User: Here is the target, replication factor A protein 3 from Serendipita: MDHKAPRVNAARMRSYLGETVRCPCKIKSINGNRAVVELADGGDIEVSISDDGNIRDKFVEIVGKVETPTTLKMFTALNLGDNIDMAAVNHTIELMHTAVMAEYWGTKP

And here is the starting antibody Fv: VH: EVQLVESGGGLVQPGGSLRLSCAASGFTVISVMMHWVRQAPGKGLEWVAATDPLSGYITYADSVKGRFTISADTSKNTAYLQMNSLRAEDTAVYYCARGHEGHLGSLDYWGQGTLVTVSS VL: DIQMTQSPSSLSASVGDRVTITCRASQSISTLLAWYQQKPGKAPKLLIYSASTLQSGVPSRFSGSRSGTDFTLTISSLQPEDFATYYCQQYSDPPTFGQGTKVEIK

Predicted complex (target, then binder):
Amino acid sequence: MDHKAPRVNAARMRSYLGETVRCPCKIKSINGNRAVVELADGGDIEVSISDDGNIRDKFVEIVGKVETPTTLKMFTALNLGDNIDMAAVNHTIELMHTAVMAEYWGTKP
Amino acid sequence: EVQLVESGGGLVQPGGSLRLSCAASGFTVISVMMHWVRQAPGKGLEWVAATDPLSGYITYADSVKGRFTISADTSKNTAYLQMNSLRAEDTAVYYCARGHEGHLGSLDYWGQGTLVTVSS
Amino acid sequence: DIQMTQSPSSLSASVGDRVTITCRASQSISTLLAWYQQKPGKAPKLLIYSASTLQSGVPSRFSGSRSGTDFTLTISSLQPEDFATYYCQQYSDPPTFGQGTKVEIK
């Protein structure tokens, strides 16, 4: 059941190859149409961004398609401010991917 | 203890084929990206190919596209590099290496290498 | 592809010296850079990933830093076991290596 795109960390990107995911992250750099971001588990990914990126905060949630195990094509970004506890975010991502929660919410454990 | 052991190298004529194996222990190959990197005698390192056995993602260096095929057999915990249409410039020590968790393009464990010599 | 220009190609140093090796990326790679040590007849060994993060088991005399597209590996006090060839590697897609720096005993 695909109600909402799942939230993922870097380790779980590879489970969603070709699918749309939500990536809470910290912006490390933006250069032209490419960004490097740190996901909630500390892993880095590259993001292909469009001209319509309204990224202005240190932390964002990027919605996009997993193009490779380490790259994301951005559809949109939600600014999350400058003070996010990424360890807590990562704990929630891992909880939503436990076997019990995966069966209920359609994530991939 | 993480270990990677390459095998299958040897002497082959131009246009020939070889299959390299990389037997993994201390981890499962499905949990990581697996890479091949080569080093021509007296030269630097050149990345060749990578596979993610979980997702099926595969990528190659331009220099080997269409000639080499990377694969993994998770039941044998082994990665492979099938090398076809070999050329003299493919002569190198071939290393398999494992992607670092969360930083998959950095290579945290390497095998000892296997020598491929392409010569008539 | 992203080219990595490593310098110097070789250097001579004594035990106890501070050694600095640099790599320049042809375009921005953020922190997606690793450093490797390779001894003759051996496979490379990962020293540093993410530009400055020390790999587990690597002595603290090794450090890495970034300034824009310039990356530096520093050995604060060279030891006998550190005479080797060092490579940088960017791991944006596709990965590429610098040409290497041979560190030799003076």
């Amino acid at each position: 059941m695909d109600h909402k795109a799942p939230r993922v960390n870097a380790a779980r990107m590879r489970s969603y190859l070709g699918e749309t995911v939500r990536c809470p992250c910290k912006i490390k750099s933006i250069n032209g149409n490419r960004a490097v971001v740190e996901l909630a588990d500390g892993g880095d990914i590259e993001v292909s961004i469009s001209d319509d990126g309204n990224i202005r905060d240190k932390f964002v949630e990027i919605v996009g398609k997993v193009e490779t195990p380490t790259t994301l094509k951005m559809f949109t970004a939600l600014n999350l401010g400058d003070n996010i506890d990424m360890a807590a975010v990562n704990h929630t991502i891992e909880l939503m991917h436990t076997a019990v929660m995966a069966e209920y919410w359609g994530t991939k454990p | 203890e993480v270990q990677l052991v390459e095998s299958g190298g040897g002497l082959v004529q131009p246009g020939g084929s070889l299959r390299l194996s990389c037997a993994a222990s201390g981890f499962t190959v499905i949990s990581v990206m697996m890479h091949w990197v080569r080093q021509a005698p007296g030269k630097g390192l050149e990345w060749v190919a990578a596979t993610d056995p979980l997702s099926g993602y595969i990528t190659y260096a331009d220099s080997v596209k269409g000639r080499f095929t990377i694969s993994a057999d998770t039941s044998k915990n082994t990665a492979y590099l099938q090398m076809n249409s070999l050329r003299a410039e493919d002569t190198a020590v071939y290393y398999c290496a494992r992607g670092h968790e969360g930083h998959l393009g950095s290579l945290d464990y390497w095998g000892q290498g296997t020598l491929v010599t392409v010569s008539s | 592809d992203i080219q990595m220009t490593q310098s110097p190609s070789s250097l001579s140093a004594s035990v106890g010296d501070r050694v600095t090796i640099t790599c320049r990326a042809s375009q921005s790679i953020s922190t997606l850079l690793a450093w490797y040590q390779q001894k003759p007849g051996k496979a490379p060994k990962l020293l540093i990933y993410s530009a400055s993060t020390l790999q587990s088991g690597v002595p603290s005399r090794f450090s890495g830093s970034r300034s824009g597209t310039d990356f530096t590996l520093t050995i604060s006090s060279l030891q006998p076991e550190d005479f080797a060839t060092y490579y940088c590697q960017q791991y944006s897609d596709p990965p590429t290596f610098g040409q290497g720096t041979k560190v030799e005993i003076k």

Where does the antibody sit?

Expert: Numbering runs sequentially along each chain. Heavy-chain CDR-H1 and CDR-H2 gather around the target's helical Arg14 and Ser15 and its loop residues Leu17 and Pro69. CDR-H3 reaches target Asp44 and Thr70, while the light chain lies against strands carrying target Lys28, Ser29, Asn31, Val36 and Glu46. All structures and outcomes here are computed rather than measured, with each effect judged by comparing predicted interfaces.

User: What happens with threonine in place of heavy-chain Ile30, aspartate in place of Gly99 and proline in place of Leu104?

Expert: This variant is computed to be unfavorable, so the start remains the running best. Thr30 keeps the backbone hydrogen bond to target Arg14, Pro104 still rests on target Thr70, and position 99 has no lasting target contact either way. The contacts leave the decline unexplained, though losing glycine and adding proline could constrain CDR-H3.

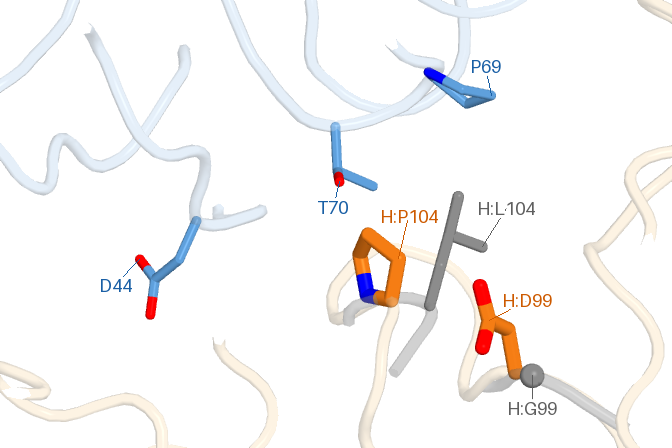
Proline at heavy-chain 104 and aspartate at 99 near target Asp44, Pro69 and Thr70, with old side chains gray, new ones orange and target residues blue. Throughout, dashed lines are the polar contacts of just the one model drawn; only those that persist from model to model count as bonds in the text.

User: And alanine in place of heavy-chain Leu54, with aspartate in place of Ser55?

Expert: The pair is computed to be strongly unfavorable. Leu54 lies against target Arg14 and Ser15, and Ser55 against target Leu17, but the variant cannot be placed reliably. Less nonpolar surface and a charge beside a leucine are both plausible costs.

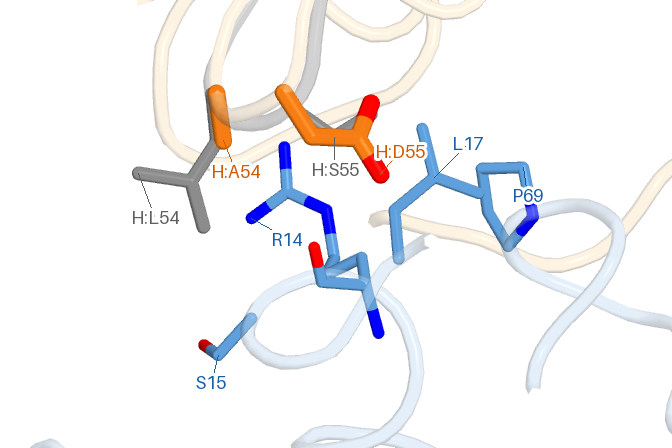
Alanine at heavy-chain 54 and aspartate at 55, overlaid on the earlier pose beside target Arg14, Ser15 and Leu17.

User: What about tyrosine in place of heavy-chain Leu54 and asparagine in place of His103?

Expert: These swaps are computed to be very unfavorable. Tyr54 preserves leucine's packing and adds a hydrogen bond to target Ser15, while Asn103 loses histidine's contact with target Asp44. That loss may matter, but so may tyrosine's bulk.

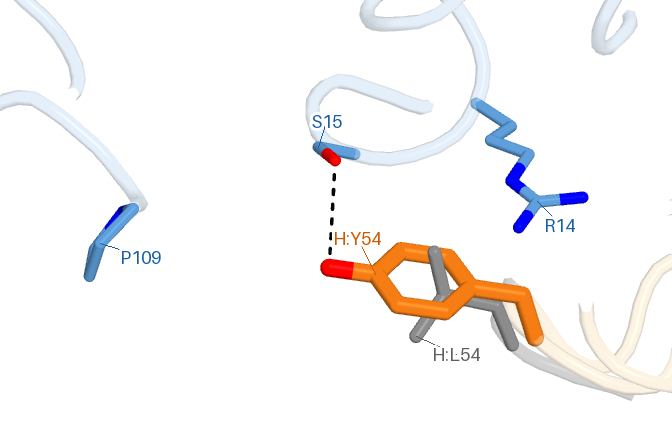
Tyrosine at heavy-chain 54 with target Arg14, Ser15 and Pro109.

User: How does glutamate in place of heavy-chain Leu54 fare, with tyrosine in place of Gly102?

Expert: It is computed to be an unfavorable combination, even though Glu54 adds a salt bridge to target Arg14 and a hydrogen bond to Ser15. Tyr102 trades glycine's backbone hydrogen bond with target Asp44 for packing against Ala11 and Asp41. Heavy-chain Leu104 gains target Pro69, and light-chain Ser28 stops packing against target Asn31. New polar contacts may not repay the cost of shedding water.

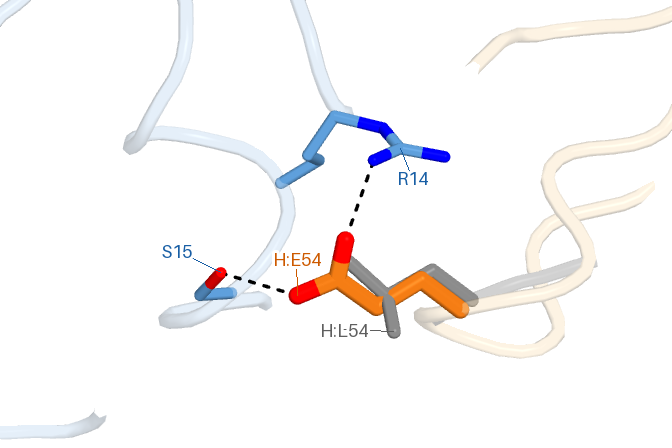
Glutamate at heavy-chain 54 beside target Arg14 and Ser15.

User: What comes of alanine in place of heavy-chain Val32 and asparagine in place of Gly105?

Expert: Together they are computed to be favorable, making this the running best. Position 32 gives up its backbone hydrogen bond to target Arg14 and now only grazes it. Asn105 brushes target Thr70, where glycine had no steady contact, and heavy-chain Leu104 extends its packing to target Pro69. The loops may settle better, though neither swap can be credited alone.

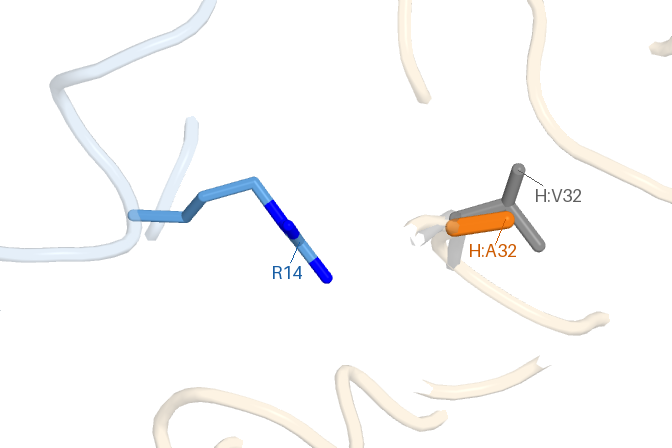
Alanine at heavy-chain 32 near target Arg14.

User: From there, what about glutamate in place of heavy-chain Ala32, valine in place of Met33 and tyrosine in place of Leu54?

Expert: The trio is computed to be highly unfavorable, and no dependable arrangement emerges. In the running best, Ala32 and Leu54 flank target Arg14 and Met33 lies against target Pro69. Shorter valine may miss the proline, while the larger residues may crowd the arginine.

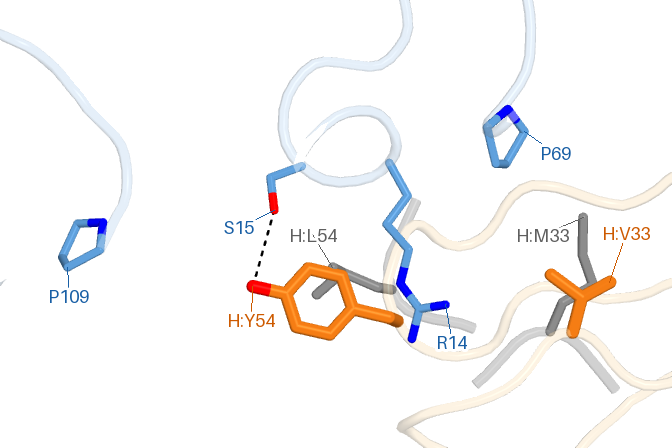
Tyrosine at heavy-chain 54 and valine at 33 with target Arg14, Ser15 and Pro69.

User: And glutamate in place of heavy-chain Tyr57, with methionine in place of light-chain Ser92?

Expert: The effect is computed to be sharply unfavorable, leaving the antibody's position uncertain. Tyr57 covers target Thr68 and Pro69, and Ser92 hydrogen-bonds to target Glu46. Glutamate offers no ring to lay against proline, and methionine has no hydroxyl for the carboxylate, so either could be responsible.

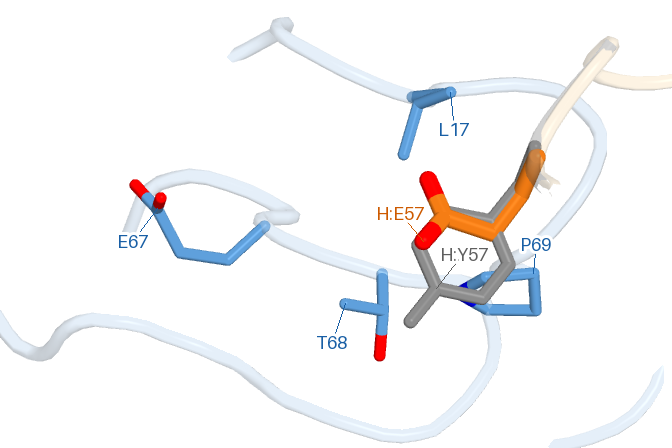
Glutamate at heavy-chain 57 near target Leu17, Thr68 and Pro69.

User: What does proline do in place of both heavy-chain Leu54 and Leu104?

Expert: That is computed to be unfavorable. Pro54 keeps target Arg14 but loses Ser15, and Pro104 keeps target Thr70 but loses Pro69. The backbone hydrogen bond to Arg14 also shifts from heavy-chain Ile30 to Ser31. Proline's shorter reach or stiffer backbone may explain the result.

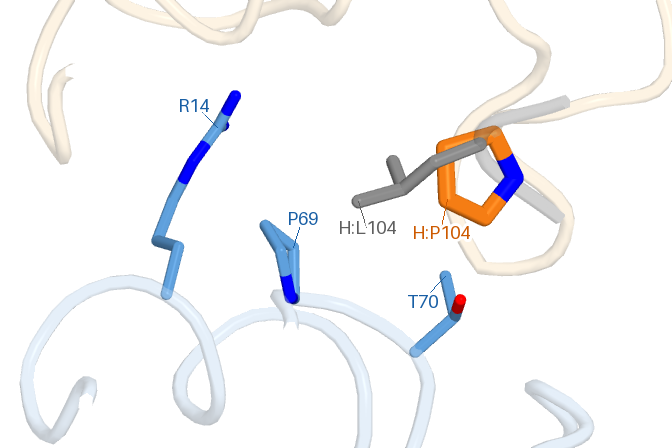
Proline at heavy-chain 104 with target Arg14, Pro69 and Thr70.

User: How about aspartate in place of heavy-chain Ala32 and tyrosine in place of Asp52?

Expert: This variant is computed to be heavily unfavorable, with no trustworthy binding position. Asp52 forms a salt bridge with target Arg14 and packs against it and Pro69. Tyrosine removes that charge, and an aspartate at 32, a position that only grazes Arg14, apparently cannot stand in.

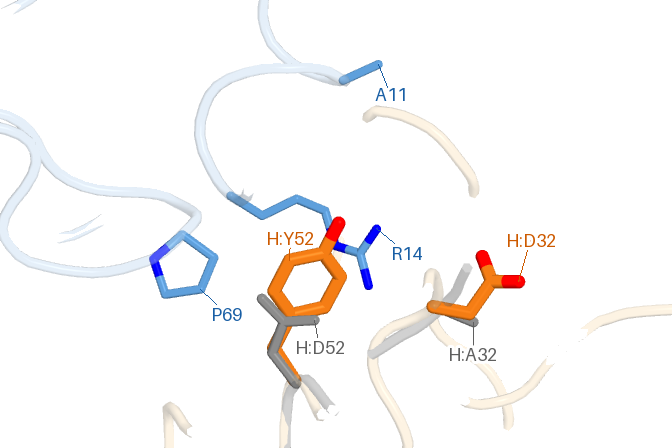
Tyrosine at heavy-chain 52 and aspartate at 32, overlaid on the earlier pose near target Ala11, Arg14 and Pro69.

User: What happens with leucine in place of heavy-chain Ala32 and valine in place of light-chain Ser28?

Expert: The change is computed to be roughly neutral, so the running best stays. Leu32 touches target Arg14 as faintly as alanine does. Val28 keeps the packing against target Asn31 and exchanges serine's hydrogen bond there for a backbone bond to target Arg34. Heavy-chain Ser31 gains a backbone bond to Arg14 while Leu104 loses target Pro69, so gains and losses may cancel.

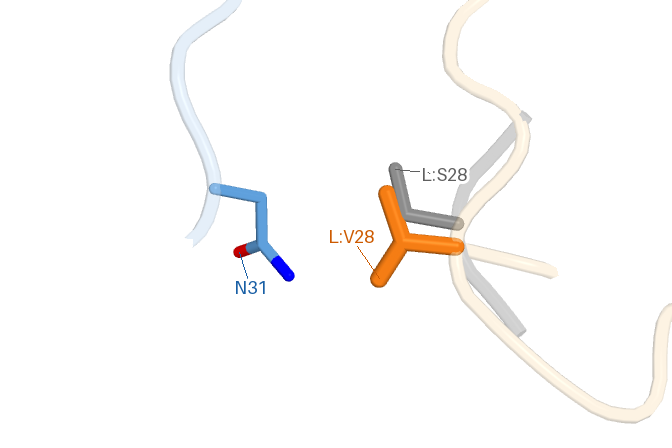
Valine at light-chain 28 beside target Asn31.

User: And tyrosine in place of heavy-chain Asp52, with glycine in place of light-chain Ser28?

Expert: Those swaps are computed to be severely unfavorable, and the model finds no convincing fit. They remove the carboxylate facing target Arg14 and the hydroxyl facing target Asn31. Since the previous variant tolerates losing that hydroxyl, position 52 is the likelier cause.

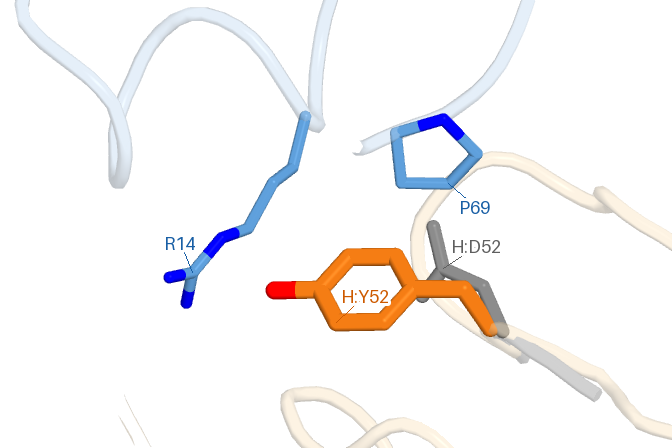
Tyrosine at heavy-chain 52 with target Arg14 and Pro69.

User: What about valine in place of heavy-chain Gly102 and leucine in place of His103?

Expert: The outcome is computed to be unfavorable. Val102 meets target Gly43 instead of bonding to the Asp44 backbone, and Leu103 packs against both. Light-chain Ser28 gains a backbone bond to target Arg34, but light-chain Ser50 loses its bonds to target Lys28 and Asp44, and heavy-chain Met33 leaves target Pro69. Purely nonpolar side chains seem ill suited to this acidic stretch.

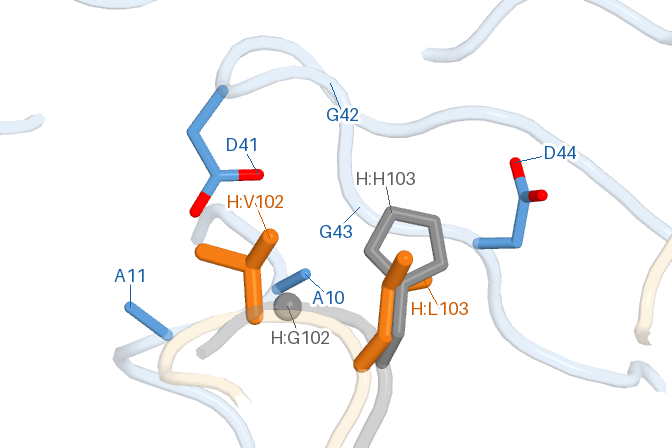
Valine at heavy-chain 102 and leucine at 103 near target Asp41, Gly43 and Asp44.

User: How does serine in place of heavy-chain Gly102 fare, with phenylalanine in place of light-chain Leu33?

Expert: This pairing is computed to be favorable and becomes the running best. Ser102 loses glycine's backbone bond and only skims target Ala10, Asp41, Gly43 and Asp44, while position 33 stays without steady target contact. New hydrogen bonds appear elsewhere: heavy-chain Ser31 to target Arg14, heavy-chain His103 to the target Gly42 backbone, and light-chain Thr31 to target Asp44. Either swap might act indirectly by repositioning the loops.

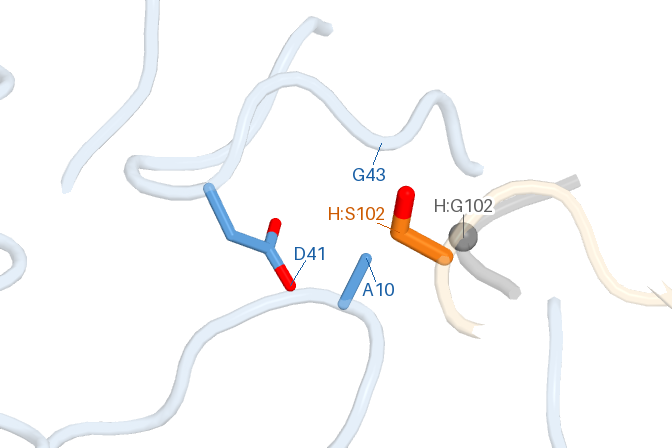
Serine at heavy-chain 102 near target Ala10, Asp41 and Gly43.

User: On that design, what about lysine in place of heavy-chain Glu101, threonine in place of Ser102 and alanine in place of Leu104?

Expert: The set is computed to be favorable, and it takes over as the running best. Lys101 packs against target Ala11, which glutamate only brushes, and Thr102 turns serine's glancing contacts into packing against target Asp41. Ala104 lets go of target Pro69 and scarcely reaches Thr70, so leucine's packing seems dispensable here. A more positive loop may also suit the target's nearby aspartates, though no swap is isolated.

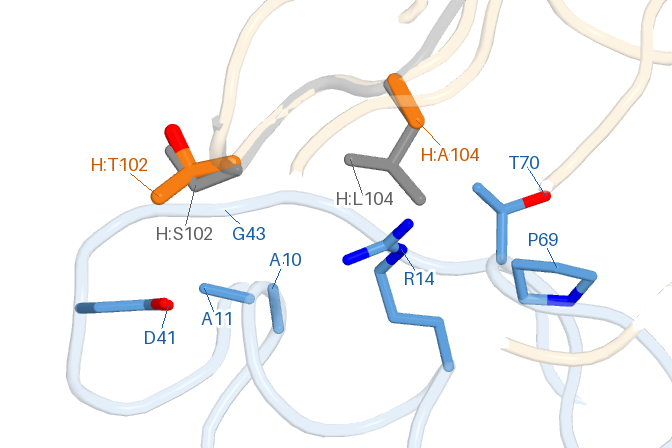
Threonine at heavy-chain 102 and alanine at 104 near target Ala11, Asp41, Pro69 and Thr70.

User: And leucine in place of heavy-chain Asp52, with phenylalanine in place of Leu54?

Expert: These are computed to be deeply unfavorable, with no reliable placement on the target. Leucine cannot reproduce aspartate's salt bridge to target Arg14, and phenylalanine adds bulk where Leu54 meets Arg14 and Ser15. The lost charge is again a plausible cause.

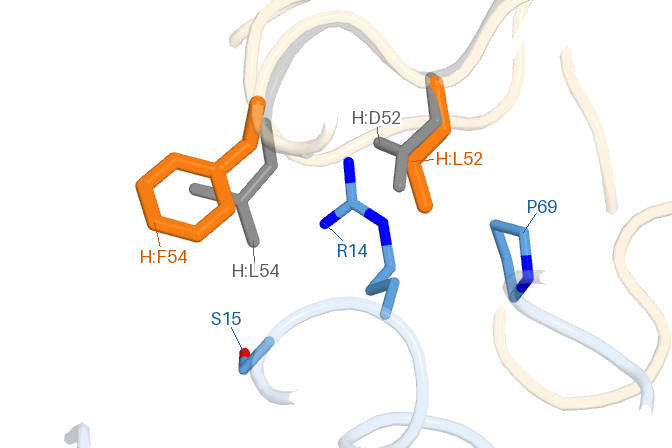
Leucine at heavy-chain 52 and phenylalanine at 54, overlaid on the earlier pose beside target Arg14, Ser15 and Pro69.

User: What comes of valine in place of heavy-chain Ala32 and tyrosine in place of Thr102?

Expert: The variant is computed to be unfavorable. Val32, like alanine, hardly touches target Arg14, while Tyr102 keeps target Asp41 and adds Ala11. The contacts show no obvious loss, though the ring may be too bulky here.

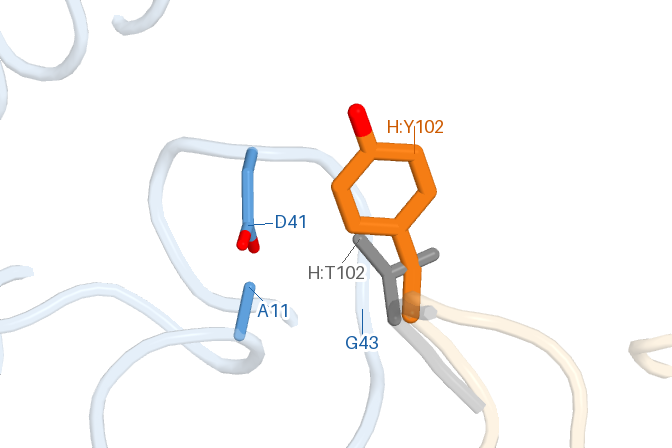
Tyrosine at heavy-chain 102 with target Ala11, Asp41 and Gly43.

User: Which design is best overall?

Expert: The one carrying heavy-chain Ala32, Lys101, Thr102, Ala104 and Asn105, plus light-chain Phe33. It is computed to be far more favorable than the start, and its interface is confidently predicted. Its sequence is: VH: EVQLVESGGGLVQPGGSLRLSCAASGFTVISAMMHWVRQAPGKGLEWVAATDPLSGYITYADSVKGRFTISADTSKNTAYLQMNSLRAEDTAVYYCARGHKTHANSLDYWGQGTLVTVSS VL: DIQMTQSPSSLSASVGDRVTITCRASQSISTLFAWYQQKPGKAPKLLIYSASTLQSGVPSRFSGSRSGTDFTLTISSLQPEDFATYYCQQYSDPPTFGQGTKVEIK

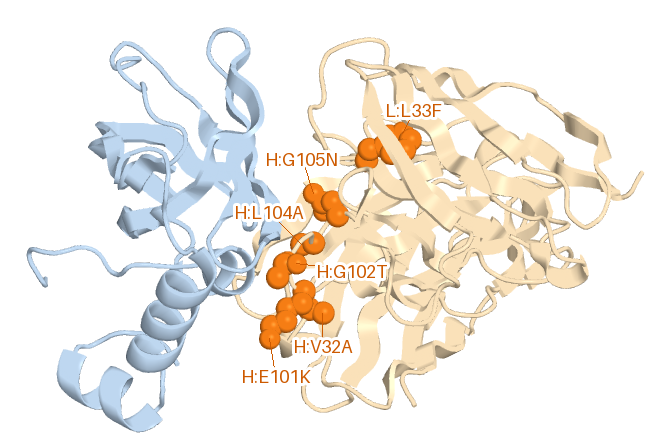
The whole final complex, with the target pale blue, the antibody pale orange and side chains that differ from the start as orange spheres.

User: So what does this target want from a binder?

Expert: The predictions favor surrounding target Arg14 with a carboxylate at heavy-chain 52, leucine at 54 and backbone hydrogen bonds from 30 and 31. Heavy-chain Met33 and aromatic Tyr57 cover target Pro69, with Ser55 beside target Leu17.

Around target Asp41 and Asp44, they favor a small hydroxyl-bearing residue at heavy-chain 102 and histidine at 103, which in the best design hydrogen-bonds to both the side chain and backbone of Asp44. Lys101 lies alongside, against target Ala11. On the light chain, small polar residues suit the strands: Ser28 and Ser30 bond to target Asn31 and Ser29, Thr31 and Ser50 to target Lys28 and Asp44, and Ser92 to target Glu46. Light-chain Leu32 supplies packing against target Val36.

Because swaps always come in groups, the warnings are inferences. The predictions disfavor replacing heavy-chain Asp52 or Leu54, acidic residues at heavy-chain 32 or 57, tyrosine or valine at 102, losing His103, and proline at 104.